# Designing a nanobody against the trigger factor FKBP-type domain

The target is the FKBP-type PPIase domain of trigger factor from *Rhodospirillum rubrum*.

Target sequence: GDLVVIDFIGKLDGEAFEGGSAEAYDLELGSNSFIPGFEDQLIGATAGEARTVTVSFPEDYPAAHLAGKETVFDVTVKEVKQAVVP

Starting nanobody, numbered sequentially: QVQLVESGGGLVQPRGSLRLSCAASGFTDEIDYMSWYRQAPGKEREMVSTIDMGSGGTNYSDSVKGRFTISRDNAKNTVYLHMNSLKPEDTAVYYCNAASGPNYPWGQGTQVTVSS

Structure prediction before any mutation:
């Protein structure tokens, strides 16, 4: 999958939560590194695009205040890099 | 690219011991928690143990309390699961997991088989 460079701010019930934000994060779409459902909502994004990602943390997530909770991430896609096969 | 690599699984007799290791690499943010989960054939994946990477606080499922110990080596970004008094019901694939906000990657798993 494509590599995207994103800024994101995660919010629970409209308030940013600690650990839910990053700037210029390199994420490979399809890597399944992020919580389920997150990467799928960035498929087809273009550089400069803003997306709202709505996703729930897994029920078994270690932080009880996030486990099973629906959250909203405000994502800005800064770059989209296609995978290059040598 | 974030990566978790488990090792240390194998075949062991009942009442035996094993130490599992999970090495984390490629994280640019602080890891909040590292955990061990396991999945036996035909069963859902279940939590075994979690360690809070900041405080050092640990948690264990009831089925492993007193027999398993989670620990970490901060210099190596590695966590261990020390498994003692192993039982056949501990047979499963053991997975390492890390949690850093929405970043929640899993390792490939390492097989632990406890047989008579």
């Amino acid at each position: 999958g494509d590599l995207v460079v994103i800024d994101f701010i995660g919010k629970l019930d409209g308030e940013a939560f600690e650990g839910g934000s990053a700037e210029a994060y390199d994420l490979e779409l399809g890597s399944n590194s992020f919580i389920p459902g997150f990467e799928d909502q960035l498929i087809g994004a273009t550089a400069g695009e803003a997306r709202t990602v709505t996703v729930s943390f897994p029920e078994d997530y270690p932080a009880a205040h996030l486990a099973g909770k629906e959250t909203v991430f405000d994502v800005t896609v800064k770059e989209v890099k296609q995978a290059v096969v040598p | 690219q974030v990566q978790l690599v488990e090792s240390g699984g194998g075949l062991v007799q009942p009442r035996g011991s094993l130490r599992l290791s999970c090495a984390a690499s490629g994280f640019t943010d602080e890891i909040d928690y590292m955990s061990w989960y396991r999945q036996a054939p035909g069963k859902e994946r279940e939590m075994v143990s979690t360690i809070d990477m900041g405080s050092g606080g640990t948690n264990y499922s009831d089925s492993v309390k007193g027999r398993f110990t989670i620990s970490r080596d901060n210099a190596k970004n590695t966590v261990y699961l020390h498994m003692n008094s192993l039982k056949p019901e501990d047979t499963a694939v053991y997975y390492c997991n890390a949690a850093s906000g929405p970043n929640y990657p899993w390792g490939q798993g390492t097989q632990v088989t406890v047989s008579s």

All structures and binding outcomes here are computed rather than measured.

## Design 1: Asp32Glu and Asn103Arg

Q: Is predicted binding tighter, looser or the same with Asp32Glu and Asn103Arg?

A: Tighter, so this becomes the working design. In CDR3, Asn103 hydrogen-bonds to the target's Tyr25 and Ser33, whereas the longer arginine lies against Tyr25 and keeps the contact with Phe34. In CDR1, Glu32 grazes target Glu18, Gly19 and Tyr61, where aspartate makes no steady contact. Binder Tyr104 loses its hydrogen bond to target Asp60. Neither substitution can be credited alone.

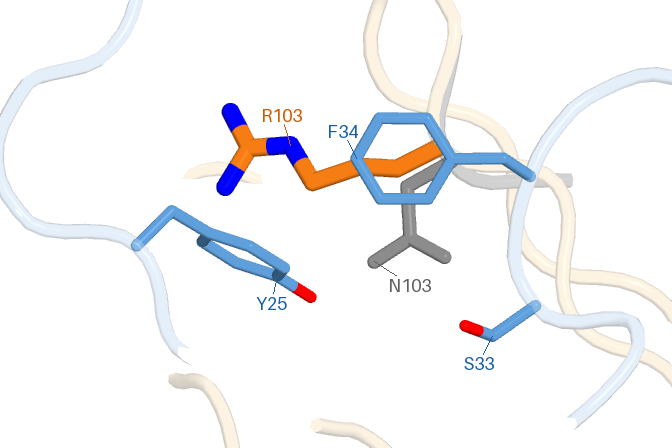
Asn103Arg, with the old side chain gray, the new one orange, and target Tyr25, Ser33 and Phe34 blue. Only one of the repeated predictions is pictured each time, with dashes for its possible hydrogen bonds; the text goes by what most predictions agree on, which may be fewer bonds.

## Design 2: Ser100Thr

Q: Is Ser100Thr worth synthesizing for tighter binding?

A: Likely yes: predicted binding improves, and the working design adopts it. Both residues only brush the target's Gly19 and Tyr61, so contacts do not explain the gain. Threonine's branched side chain may steady CDR3.

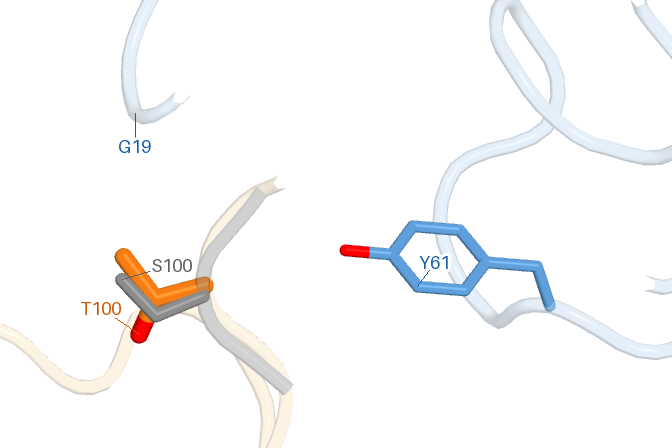
Ser100Thr near target Gly19 and Tyr61.

## Design 3: Gly101Lys and Tyr104Gly

Q: What is the predicted effect of Gly101Lys with Tyr104Gly?

A: Decline, and a large one. Originally, Gly101's backbone hydrogen-bonds to target Tyr61, while Tyr104 rests on target Phe34, Ile35, Pro58 and Tyr61. The variant cannot be placed reliably on the target, so its contacts are unknown. Either substitution could be responsible, and neither is kept.

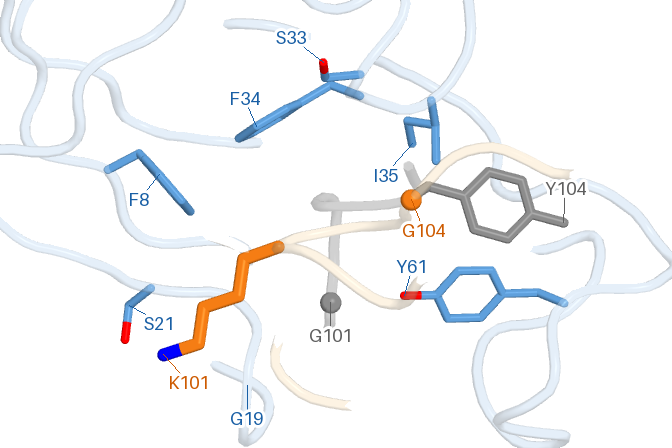
Gly101Lys and Tyr104Gly, with target residues including Phe34, Ile35 and Tyr61.

## Design 4: Pro102Phe

Q: How would you summarize the modelled effect of Pro102Phe?

A: Greatly reduced binding, so proline stays. This CDR3 residue nestles in a hydrophobic pocket formed by the target's Phe8, Phe34, Ile35, Phe38 and Phe73. Phenylalanine keeps the backbone hydrogen bond to Ile35 but stops packing against Ile35 and Phe38, touching Gly19 and Gly20 instead. The pocket seems to suit proline's compact ring.

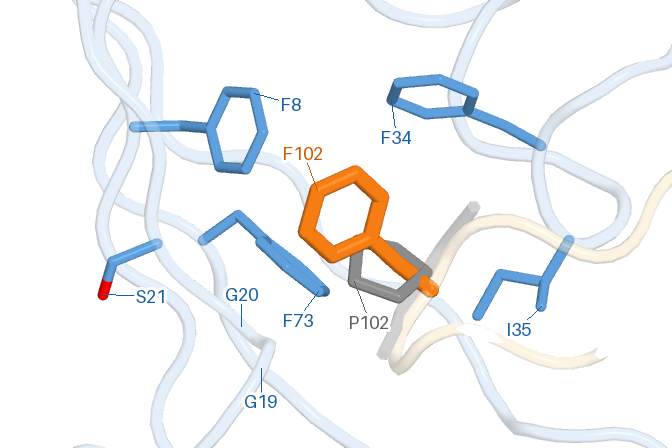
Pro102Phe among target Phe8, Gly19, Gly20, Phe34, Ile35 and Phe73.

## Design 5: Tyr104Trp

Q: Does predicted binding go down after Tyr104Trp?

A: No, it goes up, and Trp104 joins the working design. Tryptophan preserves the backbone hydrogen bond to target Ser33 and the packing on Ile35, Pro58 and Tyr61, while exchanging Phe34 for Pro36. Aromatic rings stack well on prolines, and the broader indole probably covers this patch better.

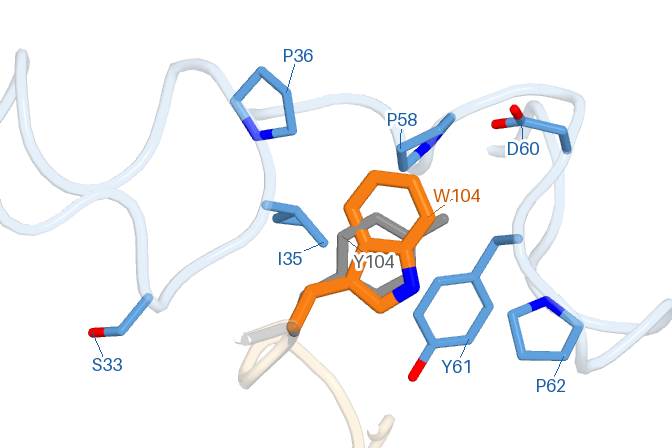
Tyr104Trp against target Ile35, Pro36, Pro58 and Tyr61.

## Design 6: Ala99Met

Q: What is the predicted verdict on Ala99Met: tighter, looser or the same?

A: Much looser, so alanine stays. At the start of CDR3, Ala99 sits against target Tyr61 and Pro62, and methionine also reaches Ala63. Binder Trp104 gains contact with Pro62, but Thr50 loses it, and Pro102 leaves target Phe38. The longer side chain may push the surrounding interface out of place.

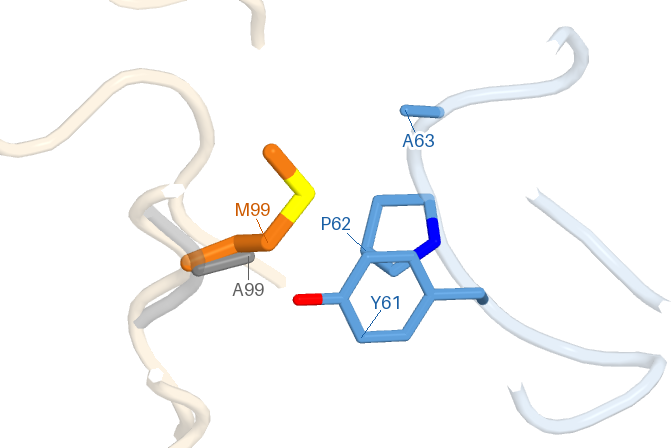
Ala99Met beside target Tyr61, Pro62 and Ala63.

## Design 7: Glu32Lys and Pro102Leu

Q: Would Glu32Lys with Pro102Leu be worth making?

A: No, it is predicted to bind far worse, and both are dropped. Lys32 turns a like-charge encounter with target Glu18 into a salt bridge. Leu102 touches the same pocket residues as proline and adds a backbone hydrogen bond to target Gly19, while binder Pro105 loses contact with target Ser33. These mostly attractive contacts do not explain the loss, and this design cannot separate the substitutions.

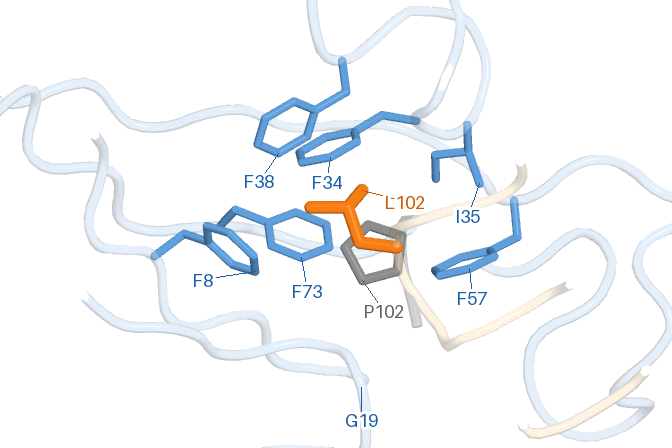
Pro102Leu among target Phe8, Gly19, Phe34, Ile35, Phe38 and Phe73.

## Design 8: Pro102Phe

Q: What verdict describes the computed effect of Pro102Phe with Trp104 in place?

A: Decline, again steep, so it is discarded. Phenylalanine once more trades packing on target Ile35 and Phe38 for Gly19 and Gly20, and binder Thr50 comes off target Pro62. The apparent mismatch with the pocket persists beside tryptophan.

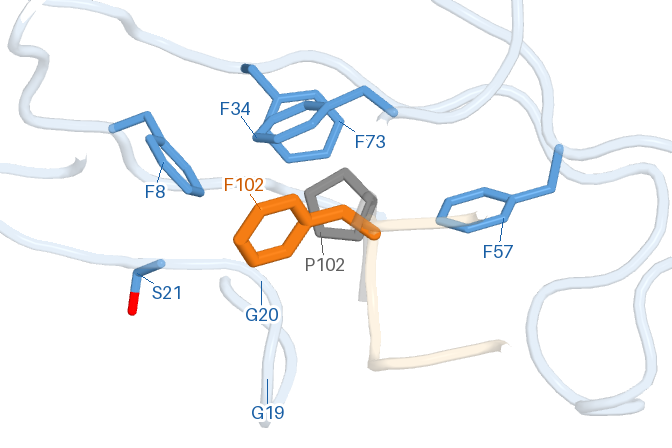
Pro102Phe near target Phe8, Gly19, Gly20, Phe34 and Phe73.

## Design 9: Gly101Met

Q: In summary, what is Gly101Met expected to do?

A: Reduce binding sharply, so glycine stays. Methionine packs against target Phe17, Tyr61 and Leu66 but gives up the backbone hydrogen bond to Tyr61. Binder Trp104 also parts from target Pro36, and Pro105 from Ser33. A side chain here may disturb a loop shape that glycine permits.

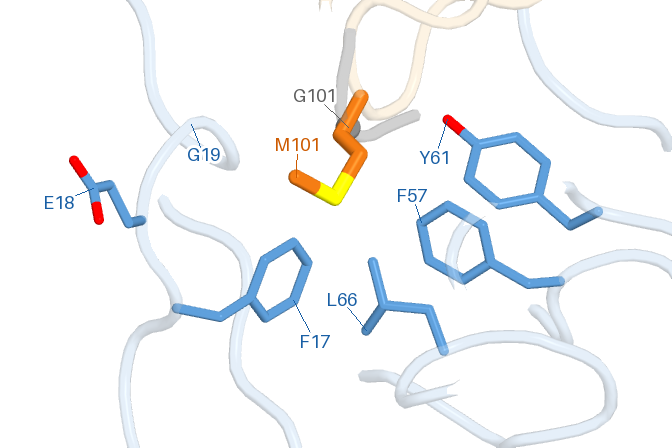
Gly101Met near target Phe17, Tyr61 and Leu66.

## Design 10: Ser35Thr

Q: Does modelled binding drop with Ser35Thr?

A: No, it stays about level, and the working design keeps serine. Either residue at this CDR1 position only skims target Pro62, so the extra methyl group apparently adds little.

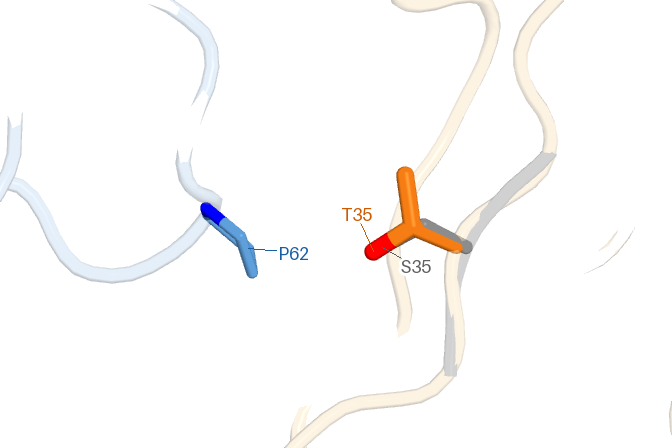
Ser35Thr beside target Pro62.

## Design 11: Gly101Asp

Q: Is Gly101Asp predicted to bind more tightly, more loosely or the same?

A: Far more loosely, so it is set aside. Aspartate retains the backbone hydrogen bond to target Tyr61, adds another through its side chain, and packs against Phe57, Tyr61 and Leu66. Binder Pro105 loses target Ser33. Burying a charge may be costly, but methionine fares badly too, suggesting a need for glycine's size or backbone freedom.

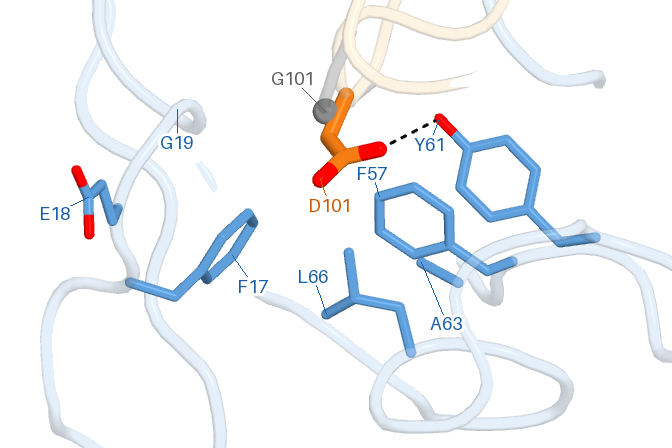
Gly101Asp near target Phe57, Tyr61 and Leu66.

## Design 12: Ser35Phe

Q: Does Ser35Phe merit synthesis if tighter binding is the goal?

A: No, predicted binding is far weaker, and serine remains. Phenylalanine presses on target Pro62, which serine hardly reaches. Despite new contacts elsewhere, binder Ala99 loses Pro62, and framework Arg45 loses its salt bridge to target Asp60. The rigid ring may wedge this edge of the interface apart.

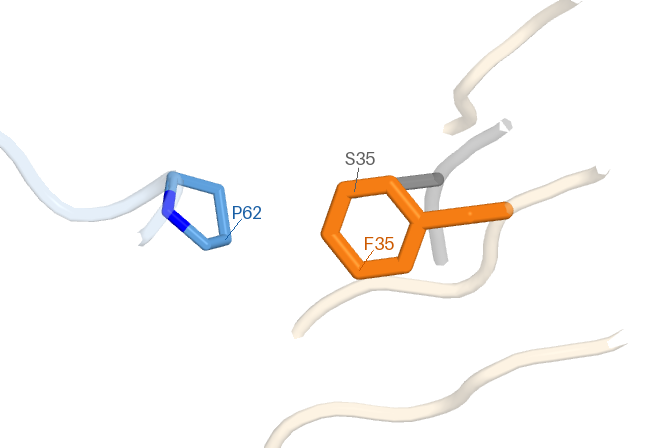
Ser35Phe beside target Pro62.

## Design 13: Trp104Val

Q: Which verdict fits the predicted effect of Trp104Val?

A: Decline, so tryptophan stays. Valine holds the backbone bond to target Ser33 and touches Phe34, Ile35 and Tyr61, but misses Pro36 and Pro58. Binder Arg45 loses target Asp60, Ala99 loses Pro62, and Pro102 loses Phe38. A broad side chain here probably helps seat the whole interface.

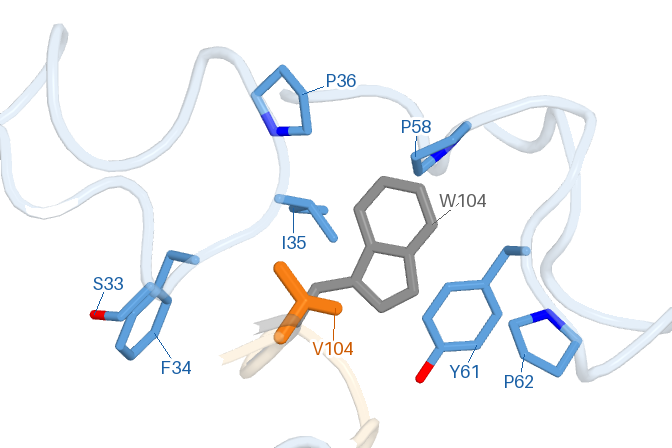
Trp104Val with target Phe34, Ile35, Pro36, Pro58 and Tyr61.

## Design 14: Thr50Asn and Pro102Leu

Q: How would you sum up the prediction for Thr50Asn with Pro102Leu?

A: Strongly reduced binding, and neither is retained. In CDR2, Asn50 rests on target Pro62 just as threonine does. Leu102 again fills the pocket and bonds to target Gly19, while binder Pro105 leaves target Ser33. Leucine, shared with design 7, is the likelier cause, though this pair cannot establish that.

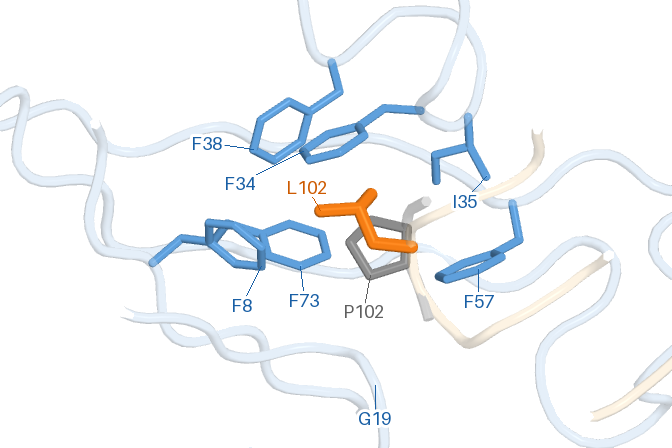
Pro102Leu with target Phe8, Gly19, Phe34, Ile35, Phe38 and Phe73.

## Design 15: Pro102Leu

Q: Does predicted binding fall with Pro102Leu alone?

A: Yes, steeply, so proline stays. Leucine is thus enough to account for designs 7 and 14. It keeps proline's pocket contacts and adds the backbone bond to target Gly19, so contacts offer no explanation. Proline's ring restrains the backbone and may hold CDR3 in its binding shape.

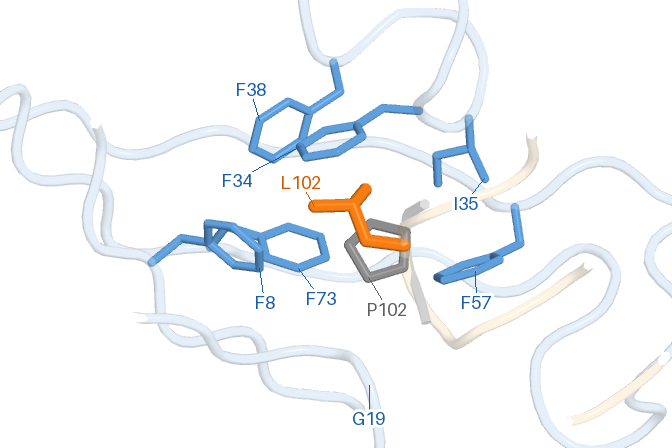
Pro102Leu in the pocket of target Phe8, Phe34, Ile35, Phe38 and Phe73.

## Design 16: Pro102Lys

Q: Tighter, looser or the same: what is predicted for Pro102Lys?

A: Much looser, and it is not kept. Lysine stops packing on target Ile35, Phe38 and Phe73, touches Tyr25 and hydrogen-bonds to Gly19's backbone. New hydrogen bonds from binder Glu30 and Arg103 to target Tyr25 do not compensate. A flexible, charged chain likely supplies neither proline's rigidity nor its hydrophobic fit.

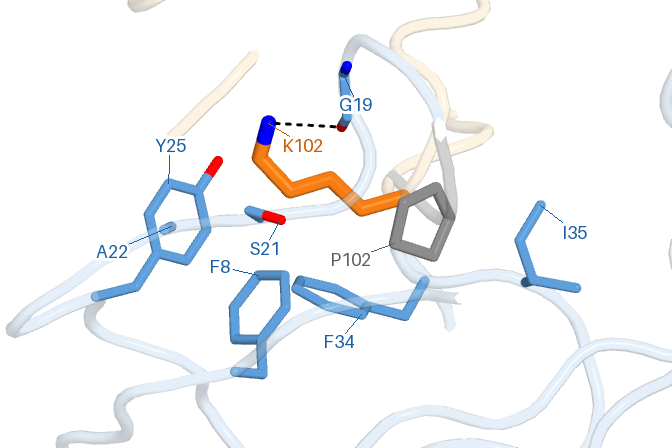
Pro102Lys near target Phe8, Gly19, Tyr25, Phe34 and Ile35.

## Design 17: Thr50Phe

Q: Is Thr50Phe worth synthesizing to improve binding?

A: Probably not: predicted binding is about unchanged, so threonine stays. Both residues lean on target Pro62, but with phenylalanine, binder Ala99 no longer does. The larger ring seems to be tolerated without net benefit.

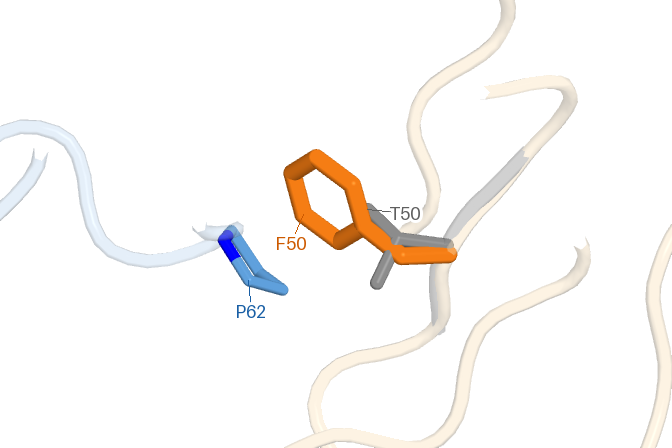
Thr50Phe beside target Pro62.

## Design 18: Ser35Met and Trp104Leu

Q: What do Ser35Met and Trp104Leu do to modelled binding?

A: Decline, so both are left out. Met35 makes fuller contact with target Pro62 than serine, while binder Thr50 loses its own. Leu104 keeps target Ser33, Ile35 and Tyr61 but lacks Pro36 and Pro58, and binder Arg45's salt bridge to Asp60 disappears. This resembles Trp104Val, although either substitution may contribute.

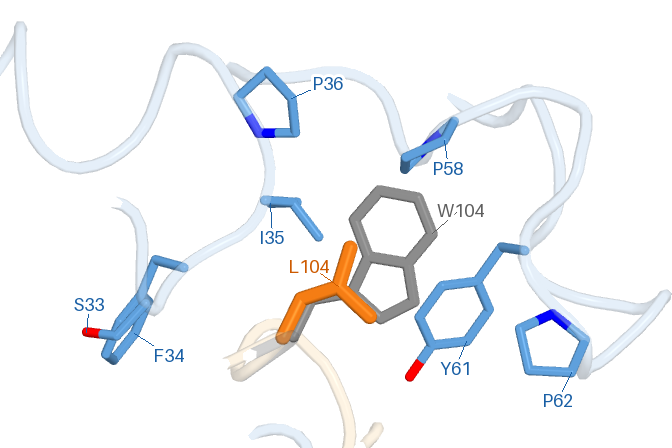
Trp104Leu with target Ile35, Pro36, Pro58 and Tyr61.

## Design 19: Trp104Lys

Q: What is the predicted consequence of Trp104Lys, in brief?

A: Reduced binding, so tryptophan remains. Lysine likewise keeps target Ser33, Ile35 and Tyr61 while missing Pro36 and Pro58. Binder Tyr37 loses its hydrogen bond to target Asp60's backbone, and Arg45 loses its salt bridge. A slender chain apparently cannot replace the broad aromatic face.

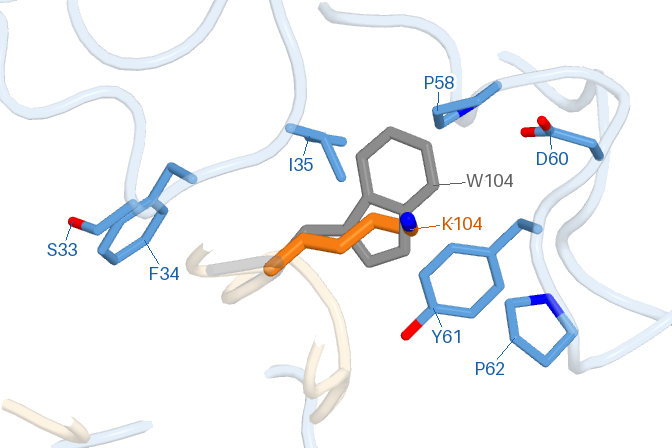
Trp104Lys with target Ile35, Pro58, Asp60 and Tyr61.

## What the target wants from a binder

The best overall is design 5, carrying Asp32Glu, Ser100Thr, Asn103Arg and Tyr104Trp. It is predicted to bind far better than the starting nanobody, with a confidently modelled interface.

Final sequence: QVQLVESGGGLVQPRGSLRLSCAASGFTDEIEYMSWYRQAPGKEREMVSTIDMGSGGTNYSDSVKGRFTISRDNAKNTVYLHMNSLKPEDTAVYYCNAATGPRWPWGQGTQVTVSS

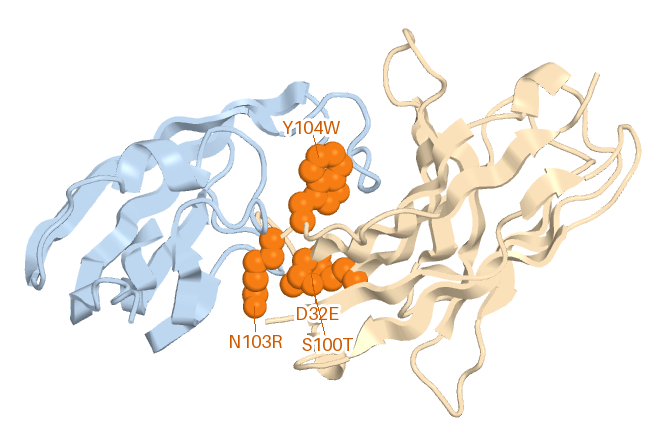
The final complex, with the target pale blue, the binder pale orange and side chains that differ from the start as orange spheres.

The predictions favor an interface centered on CDR3. Rigid, compact Pro102 belongs in the target's aromatic pocket, preceded by Gly101, whose backbone bonds to target Tyr61. Position 104 favors a broad aromatic side chain, best of all tryptophan, spanning target Ile35, Pro36, Pro58 and Tyr61. Small alanine suits position 99, and threonine is preferred to serine at 100. Arg103 lies on target Tyr25 and Phe34, though its benefit is seen only together with Glu32.

Around that loop, the favored design holds target Asp60 with framework Tyr37 and Arg45, and covers target Pro62 with Tyr33 and Thr50. Position 50 also accepts phenylalanine, and binder position 35 takes serine or threonine.

The predictions argue against replacing Gly101 or Pro102, putting methionine at 99 or phenylalanine at 35, and using a smaller, nonaromatic residue at 104. Extra contacts do not appear to repay a disturbed fit of CDR3.